A tryptophan projects from a helix at one side of the binding site on the target, a FAS1-like dehydratase domain-containing protein. The site also takes in leucine-rich strands, a histidine and a long loop with several charged side chains. The binder was a nanobody (VHH), and each variant was built on, and compared with, the best design so far, here called the working design. The structures and binding effects described are plausible, but all were computed and none was measured.

Target sequence: MNSVRHRILMTAEWISDYAQSIEAPVQTTNGNLIAPSTMPIIFWQAFDIPWLSKGEPLLHGSQRFSYQAPITAGMTLDCELALTSKVQKDGRQGKLTFYTHTLVCKCEDELIVTAETVLIRVGDDHDEKMHNG

Starting nanobody sequence: EVQLVESGGGLVQPGRSLTLSCAASGFTLSTYSVGWYRQAPGKQRELVAAIAGGRIYYADSVKGRFTISRDNAKNSIYLQMNSLRPEDTALYYCAAFNTRPFITYWGQGTQVTVSS

A model of the two together, with the target as the first chain:
């Protein structure tokens, strides 16, 4: 149950707004805007992620994107975000917890992009209260 | 305008000390997880020291030599680097990070070079 799904419509407006916010030039293919390659990171905002505690700060450990095709305006992406690994390390200064999430986005059943995000918790695990389910 | 600005880098001899500073503007740093990262030529960027939720982390390679601190009144974080070694040579970045919403702010970096 550490997976959530959401369907995301890639509008030209959203792509343009994101590109502007990171000061990236807007690129096109056949007249359609191409999303900047880092854009899948903000897809997290579309998910209700029950295994992450609200308000507990995490560190961004690493980010990796693997594209099979560019994301373009007009696509509807079927996205799945999963917690694929949780590794704890104990040290003299306390505990580190590494959370690896994998985001898989498909358009018309074809893989477009996979994103891997490593988040780091320093100290005790403060996950939201466990739910029966 | 949101900015993180690093300062305090330079060329120093092994065994010496430097203090790096990172001043934030356009947002309140205390509501973010914050850290210092470094990238040496030909290597991946690595986390050096961090403050998250009031807890502090140090990479094994710097523990006992580096100290991170935060001054909320000055909206700043610092990295005190003692007993510097040639392998500490890198471009050092300050970062502020939040997951709700998913936002990362990076500074431009400040160069630290440890050489005879």
């Amino acid at each position: 149950m550490n997976s959530v799904r959401h369907r995301i419509l890639m509008t030209a407006e959203w792509i343009s707004d994101y590109a502007q916010s990171i000061e990236a030039p807007v690129q096109t293919t056949n007249g359609n805007l191409i999303a900047p390659s880092t854009m899948p990171i903000i897809f997290w905002q579309a998910f209700d992620i029950p295994w992450l505690s609200k308000g507990e700060p995490l560190l961004h450990g690493s980010q990796r994107f693997s594209y099979q095709a560019p994301i373009t305006a007009g696509m509807t992406l079927d996205c799945e975000l999963a917690l694929t690994s949780k590794v704890q390390k104990d040290g003299r200064q306390g505990k580190l917890t590494f959370y690896t999430h994998t985001l898989v986005c498909k358009c018309e059943d074809e893989l477009i992009v996979t994103a891997e995000t490593v988040l780091i918790r320093v100290g005790d695990d403060h996950d939201e209260k466990m739910h029966n389910g | 305008e949101v900015q993180l600005v690093e300062s305090g880098g330079g060329l120093v001899q092994p065994g010496r000390s430097l203090t790096l500073s990172c001043a934030a503007s356009g947002f309140t740093l205390s509501t973010y997880s914050v850290g210092w990262y470094r990238q040496a030529p030909g290597k991946q960027r690595e986390l050096v020291a961090a403050i998250a939720g009031g807890r502090i982390y140090y990479a094994d390679s710097v523990k006992g030599r580096f100290t991170i601190s935060r001054d909320n009144a000055k909206n700043s974080i610092y990295l005190q680097m003692n007993s510097l070694r040639p392998e500490d040579t890198a471009l050092y970045y300050c970062a502020a990070f939040n997951t709700r919403p998913f936002i990362t702010y990076w500074g431009q970096g400040t160069q630290v070079t440890v050489s005879s």

Residues are numbered sequentially along each chain, not by an antibody scheme. In the starting model, Phe97 in the binder's third complementarity-determining region (CDR3) lay against target Leu58, Leu59, His60 and Leu119, while binder Phe102 met target Trp44 and Leu119. CDR2 covered a patch around target Leu59 and Val122. Ser33 in CDR1 and Tyr37 in the framework formed hydrogen bonds to the target backbone at Leu58 and His60, respectively.

## Variant 1: Arg100 to Tyr

With Arg100 mutated to Tyr in CDR3, predicted binding to the target was essentially unaffected. The arginine had rested against target Lys54, and the aromatic ring did the same without adding an interaction. Elsewhere, binder Tyr58 lost contact with target Gln93. The starting sequence remained the working design.

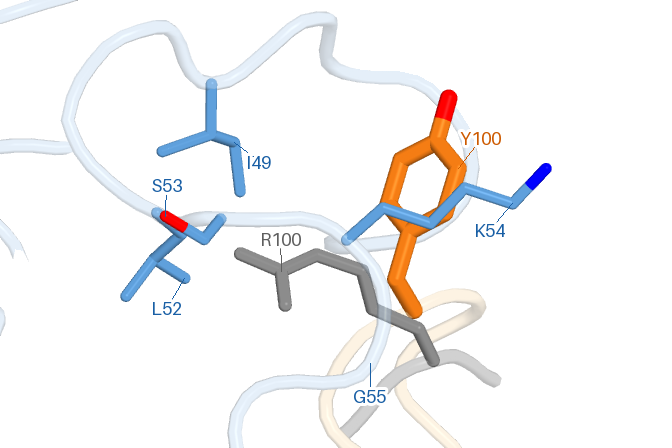
Arg100 to Tyr, with the old side chain in gray, the new one in orange, and target Ile49 and Leu52 through Gly55 in blue. Each close-up shows one of several predicted models, with close polar atoms joined by dashes; the text counts only contacts that most of the models share.

## Variant 2: Tyr32 to Gln and Arg100 to Lys

In the variant combining Tyr32 to Gln with Arg100 to Lys, modelled recognition of the target was better. Position 32, in CDR1, made no stable target contact before or after. Where Arg100 had met only target Lys54, Lys100 lay along Leu52, Ser53 and Lys54 and hydrogen-bonded to the backbone of Ile49 and Leu52. Binder Thr99 also gained a hydrogen bond to the backbone of target Ser53, and binder Lys63 reached target Arg92.

Lysine's compact ammonium group may fit among the loop's carbonyls better than a broad guanidinium, although neither mutation was tested alone. Both were carried forward.

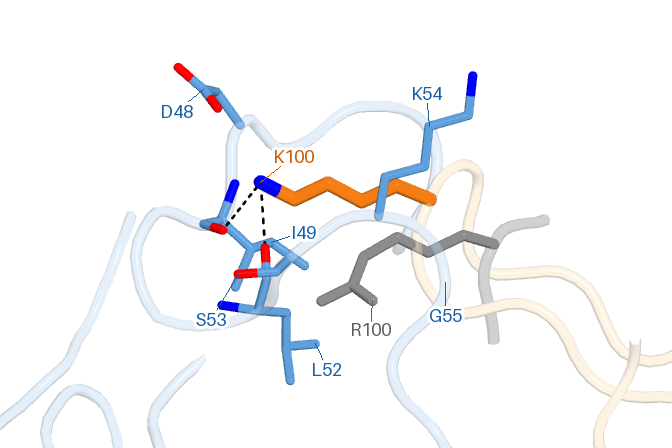
Arg100 to Lys beside target Asp48, Ile49 and Leu52 through Gly55.

## Variant 3: Ser30 to Asn

For the Ser30 to Asn variant, binding was expected to be on par with that of the working design. Neither small polar residue engaged the target consistently from this CDR1 position. A contact between framework Leu47 and target Leu59 disappeared at no evident cost. Ser30 was retained.

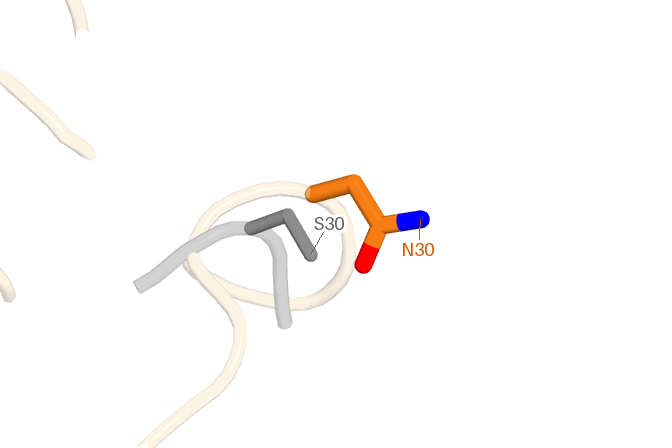
Ser30 to Asn, with no target residue near enough to be shown.

## Variant 4: Ala52 to Glu

Mutating Ala52 to Glu in CDR2 sharply lowered the predicted affinity. The alanine methyl group had fitted against target Pro57 and Leu59, whereas the variant could not be placed on the target with confidence. A longer, charged side chain would probably crowd this nonpolar spot and shed water without compensation. The mutation was discarded.

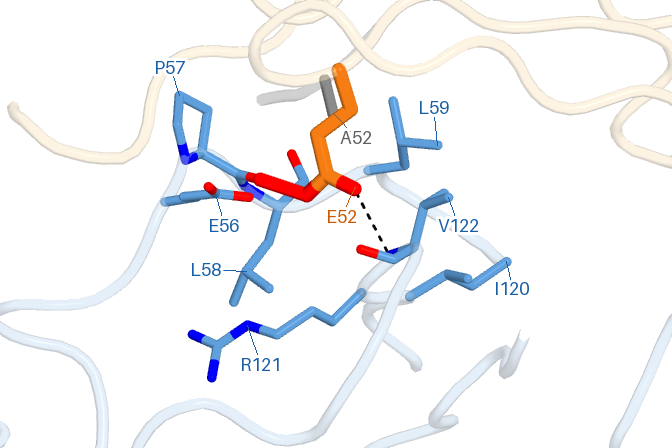
Ala52 to Glu among target Glu56 through Leu59 and Ile120 through Val122.

## Variant 5: Phe102 to Thr

The Phe102 to Thr variant had a far lower computed affinity than the working design. This CDR3 phenylalanine had occupied a hydrophobic patch formed by target Ile41, Trp44 and Leu119. No reliable binding geometry emerged with threonine, whose short, partly polar side chain presumably could not replace the ring's broad nonpolar surface. Phe102 stayed.

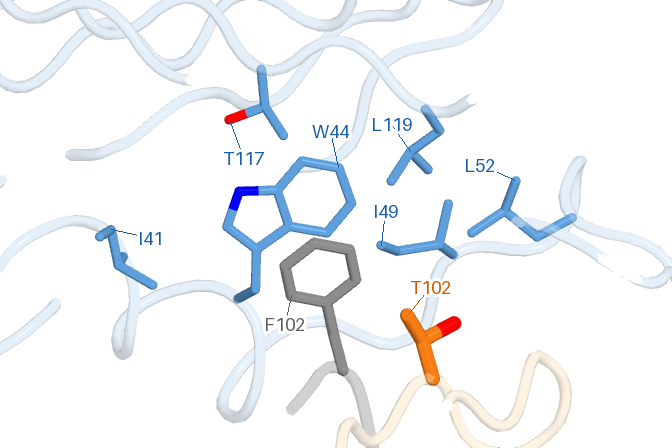
Phe102 to Thr with target residues including Ile41, Trp44 and Leu119.

## Variant 6: Thr99 to Ala

With Thr99 changed to Ala in CDR3, predicted binding was better. The threonine had hydrogen-bonded to the backbone of target Ser53 and Gly55 and contacted Glu56 and Leu58, while alanine only grazed Leu52, Ser53 and Leu58. These sparser contacts did not explain the gain, though interfacial hydrogen bonds do not always repay the cost of removing water from their partners. Ala99 entered the working design.

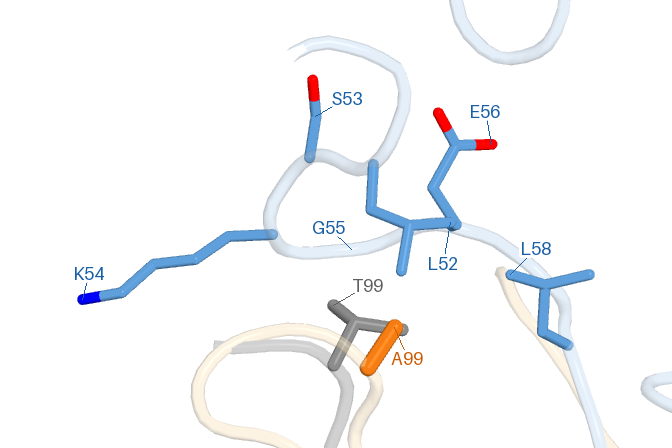
Thr99 to Ala next to target Leu52 through Glu56 and Leu58.

## Variant 7: Gly53 to Glu

In the Gly53 to Glu variant, modelled recognition was much poorer. This CDR2 glycine had made only glancing contact with target Pro57, and the glutamate version gave no dependable model of the complex. Added bulk, added charge or reduced backbone freedom could each have been responsible. The working design was unchanged.

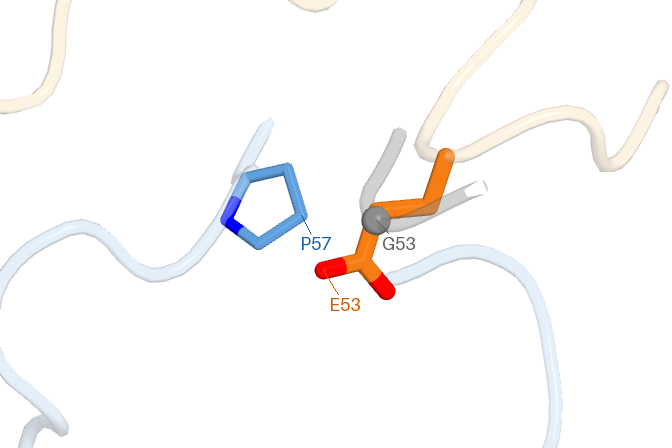
Gly53 to Glu near target Pro57.

## Variant 8: Gly53 to Val

For Gly53 to Val, binding was expected to be far weaker than that of the working design. Glycine's light contact with target Pro57 again gave way to an uncertain placement of the binder. Because valine is neutral, charge alone could not account for both results. The position more likely lacked room for these side chains, or required a backbone conformation that favors glycine, which was kept.

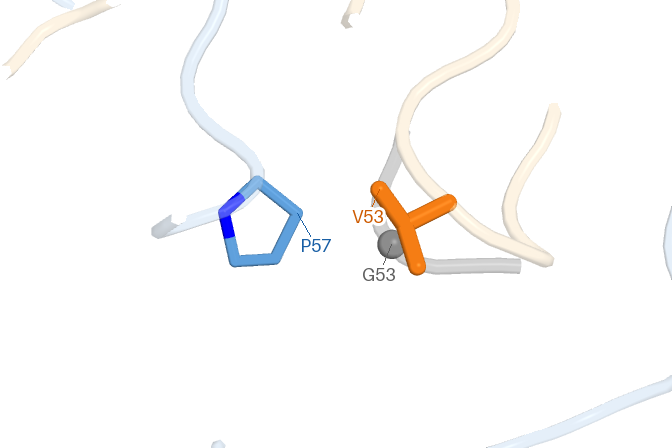
Gly53 to Val near target Pro57.

## Variant 9: Tyr57 to Ile and Ile103 to Ala

Together, Tyr57 to Ile and Ile103 to Ala left the predicted affinity about the same. In CDR2, Tyr57 had leaned on target Leu96, and isoleucine also reached Leu59, Gln93 and Val122. In CDR3, Ala103 gave up isoleucine's marginal contact with target Gln45, and neighboring Thr104 lost a hydrogen bond to target His60. The mutations may have offset each other, or each may have mattered little. Neither was adopted.

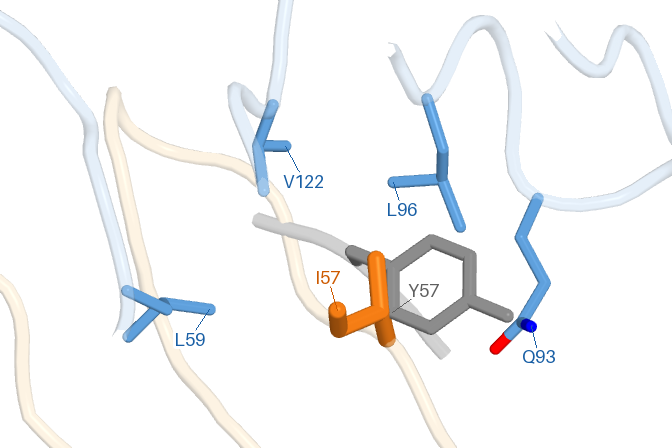
Tyr57 to Ile with target Leu59, Gln93, Leu96 and Val122.

## Variant 10: Lys100 to Arg and Phe102 to Tyr

The variant carrying Lys100 to Arg and Phe102 to Tyr had a much lower computed affinity than the working design. Lys100 had been hydrogen-bonded to the target backbone at Ile49 and Leu52. Phe102 had nestled against target Ile41, Trp44 and Leu119, with its own backbone bonded to Gln45. The variant yielded no trustworthy complex, and this comparison could not divide the loss between the two CDR3 mutations. Both were dropped.

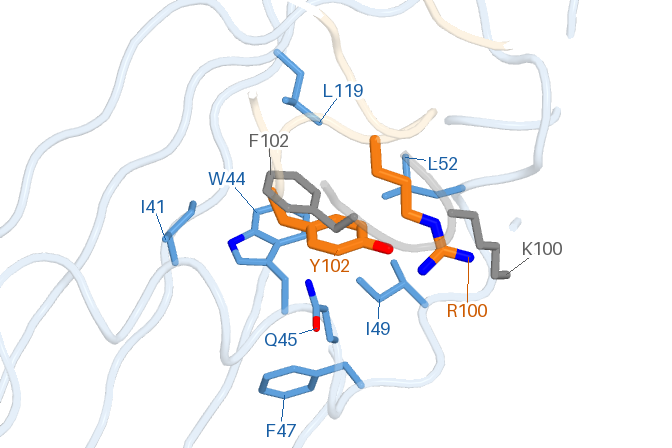
The Phe102 to Tyr and Lys100 to Arg variant overlaid on the earlier design's pose, with target residues including Ile41, Trp44, Ile49 and Leu52.

## Variant 11: Phe102 to Tyr

With Phe102 to Tyr alone, predicted binding was far worse. The binder had no well-defined position even with Lys100 present, so this mutation was enough to cause a loss like that of the preceding variant. Tyrosine adds only a hydroxyl, suggesting that the patch at target Ile41, Trp44 and Leu119 lacked the space or a polar partner for it. Together with the threonine result, this pointed to a snug, nonpolar site. Phe102 was preserved.

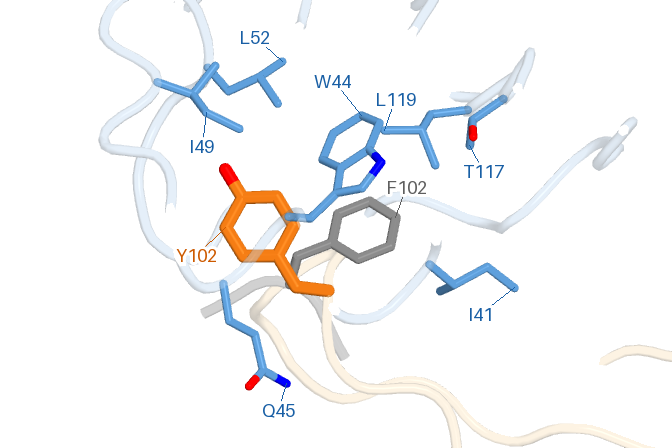
Phe102 to Tyr amid target residues including Ile41, Trp44, Gln45 and Leu119.

## Variant 12: Arg55 to Trp

In the Arg55 to Trp variant, computed recognition of the target was much poorer. The CDR2 arginine had lain across target Val122 and Gly123, and no convincing bound arrangement was found with tryptophan. A rigid indole may have been unable to follow a surface that suited a long, flexible side chain, and the lost charge could also have mattered. The mutation was not kept.

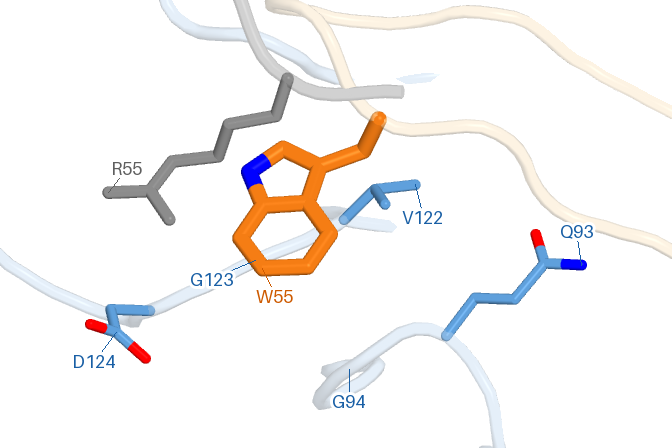
Arg55 to Trp beside target Gln93, Gly94 and Val122 through Asp124.

## Variant 13: Thr31 to Ile

For the Thr31 to Ile variant, binding was expected to be stronger than that of the working design. Neither residue at this CDR1 position held a lasting contact with the target. Elsewhere, binder Tyr57 gained contact with target Ile120, and binder Thr104 lost its hydrogen bond to target His60. An indirect effect on loop conformation was possible, but the contacts offered no clear explanation. Ile31 was carried forward.

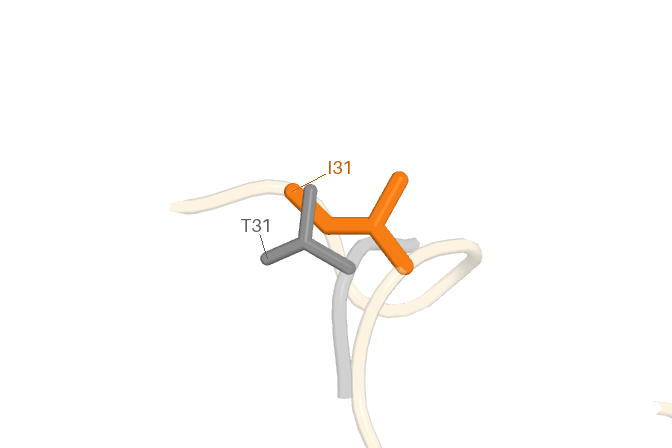
Thr31 to Ile, with no target residue close enough to appear.

## Variant 14: Arg55 to Ser

Mutating Arg55 to Ser lowered the predicted affinity. Serine still met target Val122 but no longer reached Gly123. Binder Tyr57 also parted from target Leu59 and Ile120, and binder Ala99 from target Leu58, although the hydrogen bond from Thr104 to target His60 returned. Since both a small and a bulky replacement fared worse, arginine's reach, flexibility or charge probably suited this position, and it was retained.

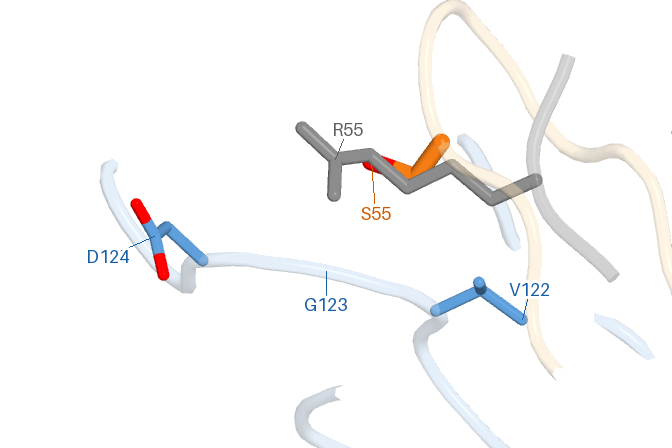
Arg55 to Ser with target Val122, Gly123 and Asp124.

## Variant 15: Thr104 to Gln

The Thr104 to Gln variant had a lower computed affinity than the working design. This CDR3 threonine had only brushed target His60, whereas glutamine pressed against it. Binder Lys100 gained a salt bridge to target Asp48, and binder Ser33 and Lys63 gained contacts with target Leu59 and Gln93, respectively.

However, binder Leu47 and Tyr57 both separated from target Leu59, and Tyr57 also from Ile120. That lost nonpolar contact, or the cost of partly burying an amide, may have outweighed the gains. The working design was left as it was.

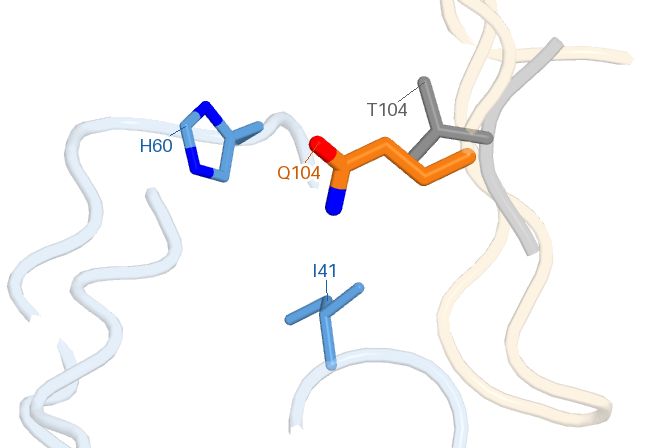
Thr104 to Gln beside target Ile41 and His60.

## Variant 16: Thr104 to Leu

With Thr104 mutated to Leu, predicted binding improved. Leucine turned threonine's slight contact with target His60 into close packing, and binder Lys100 again paired with target Asp48. Binder Gln32 reached target Gly55, and binder Arg55 exchanged its contact with target Gly123 for a hydrogen bond to the Val122 backbone. Binder Ser33 lost its hydrogen bond to target Leu58, and binder Tyr57 its contact with target Ile120.

The glutamine variant had shared both the His60 contact and the salt bridge, so these alone did not explain the gain. A nonpolar side chain probably suited the histidine ring better, and this variant also kept Tyr57 against target Leu59. Leu104 was adopted.

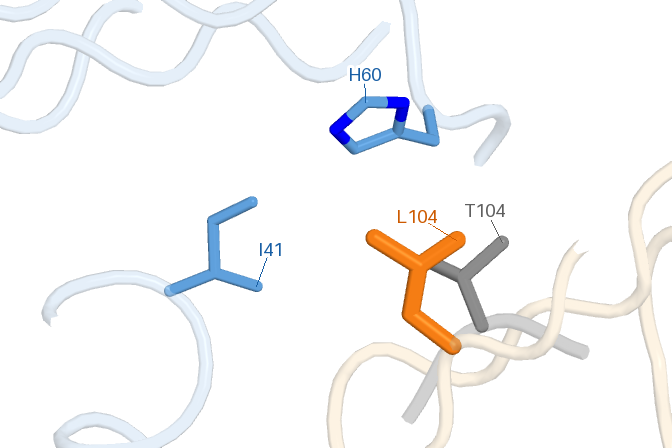
Thr104 to Leu beside target Ile41 and His60.

## The final design

Variant 16 was the best overall, with far better predicted binding than the starting nanobody and a confidently modelled interface. It carried Thr31 to Ile, Tyr32 to Gln, Thr99 to Ala, Arg100 to Lys and Thr104 to Leu.

Final sequence: EVQLVESGGGLVQPGRSLTLSCAASGFTLSIQSVGWYRQAPGKQRELVAAIAGGRIYYADSVKGRFTISRDNAKNSIYLQMNSLRPEDTALYYCAAFNAKPFILYWGQGTQVTVSS

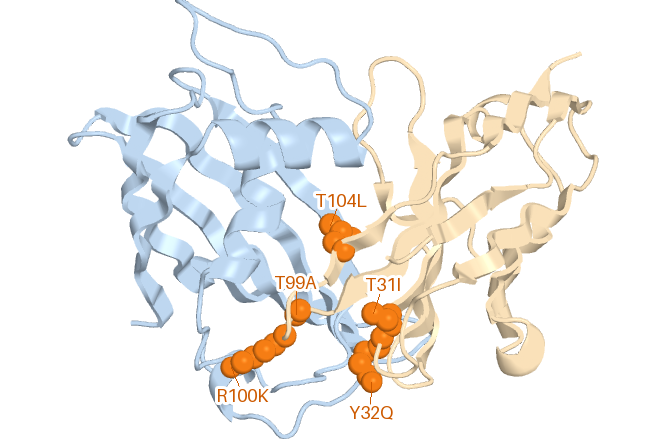
The final complex, with the target in pale blue, the binder in pale orange and the side chains that differ from the start as orange spheres.

## What the target favored in a binder

The predictions favored a largely hydrophobic CDR3 face, with Phe102 against target Ile41 and Trp44, and leucine rather than a polar residue at 104 against target His60. Binder Phe97 on target Leu58 through His60, and binder Tyr37 bonded to the His60 backbone, featured in both the starting and final interfaces but were never varied. Along the target loop from Asp48 to Gly55, the preferred design placed a small Ala99 beside Lys100, which supplied hydrogen bonds and a salt bridge, although its benefit was never separated from that of Gln32. Ile31 was favored without a direct contact.

In CDR2, the models favored the small Ala52 and Gly53 near target Pro57, and the long, flexible Arg55 at target Val122. They argued most strongly against larger or acidic side chains at binder positions 52 and 53, tryptophan at 55, and hydroxyl-bearing replacements for Phe102, whether small or aromatic.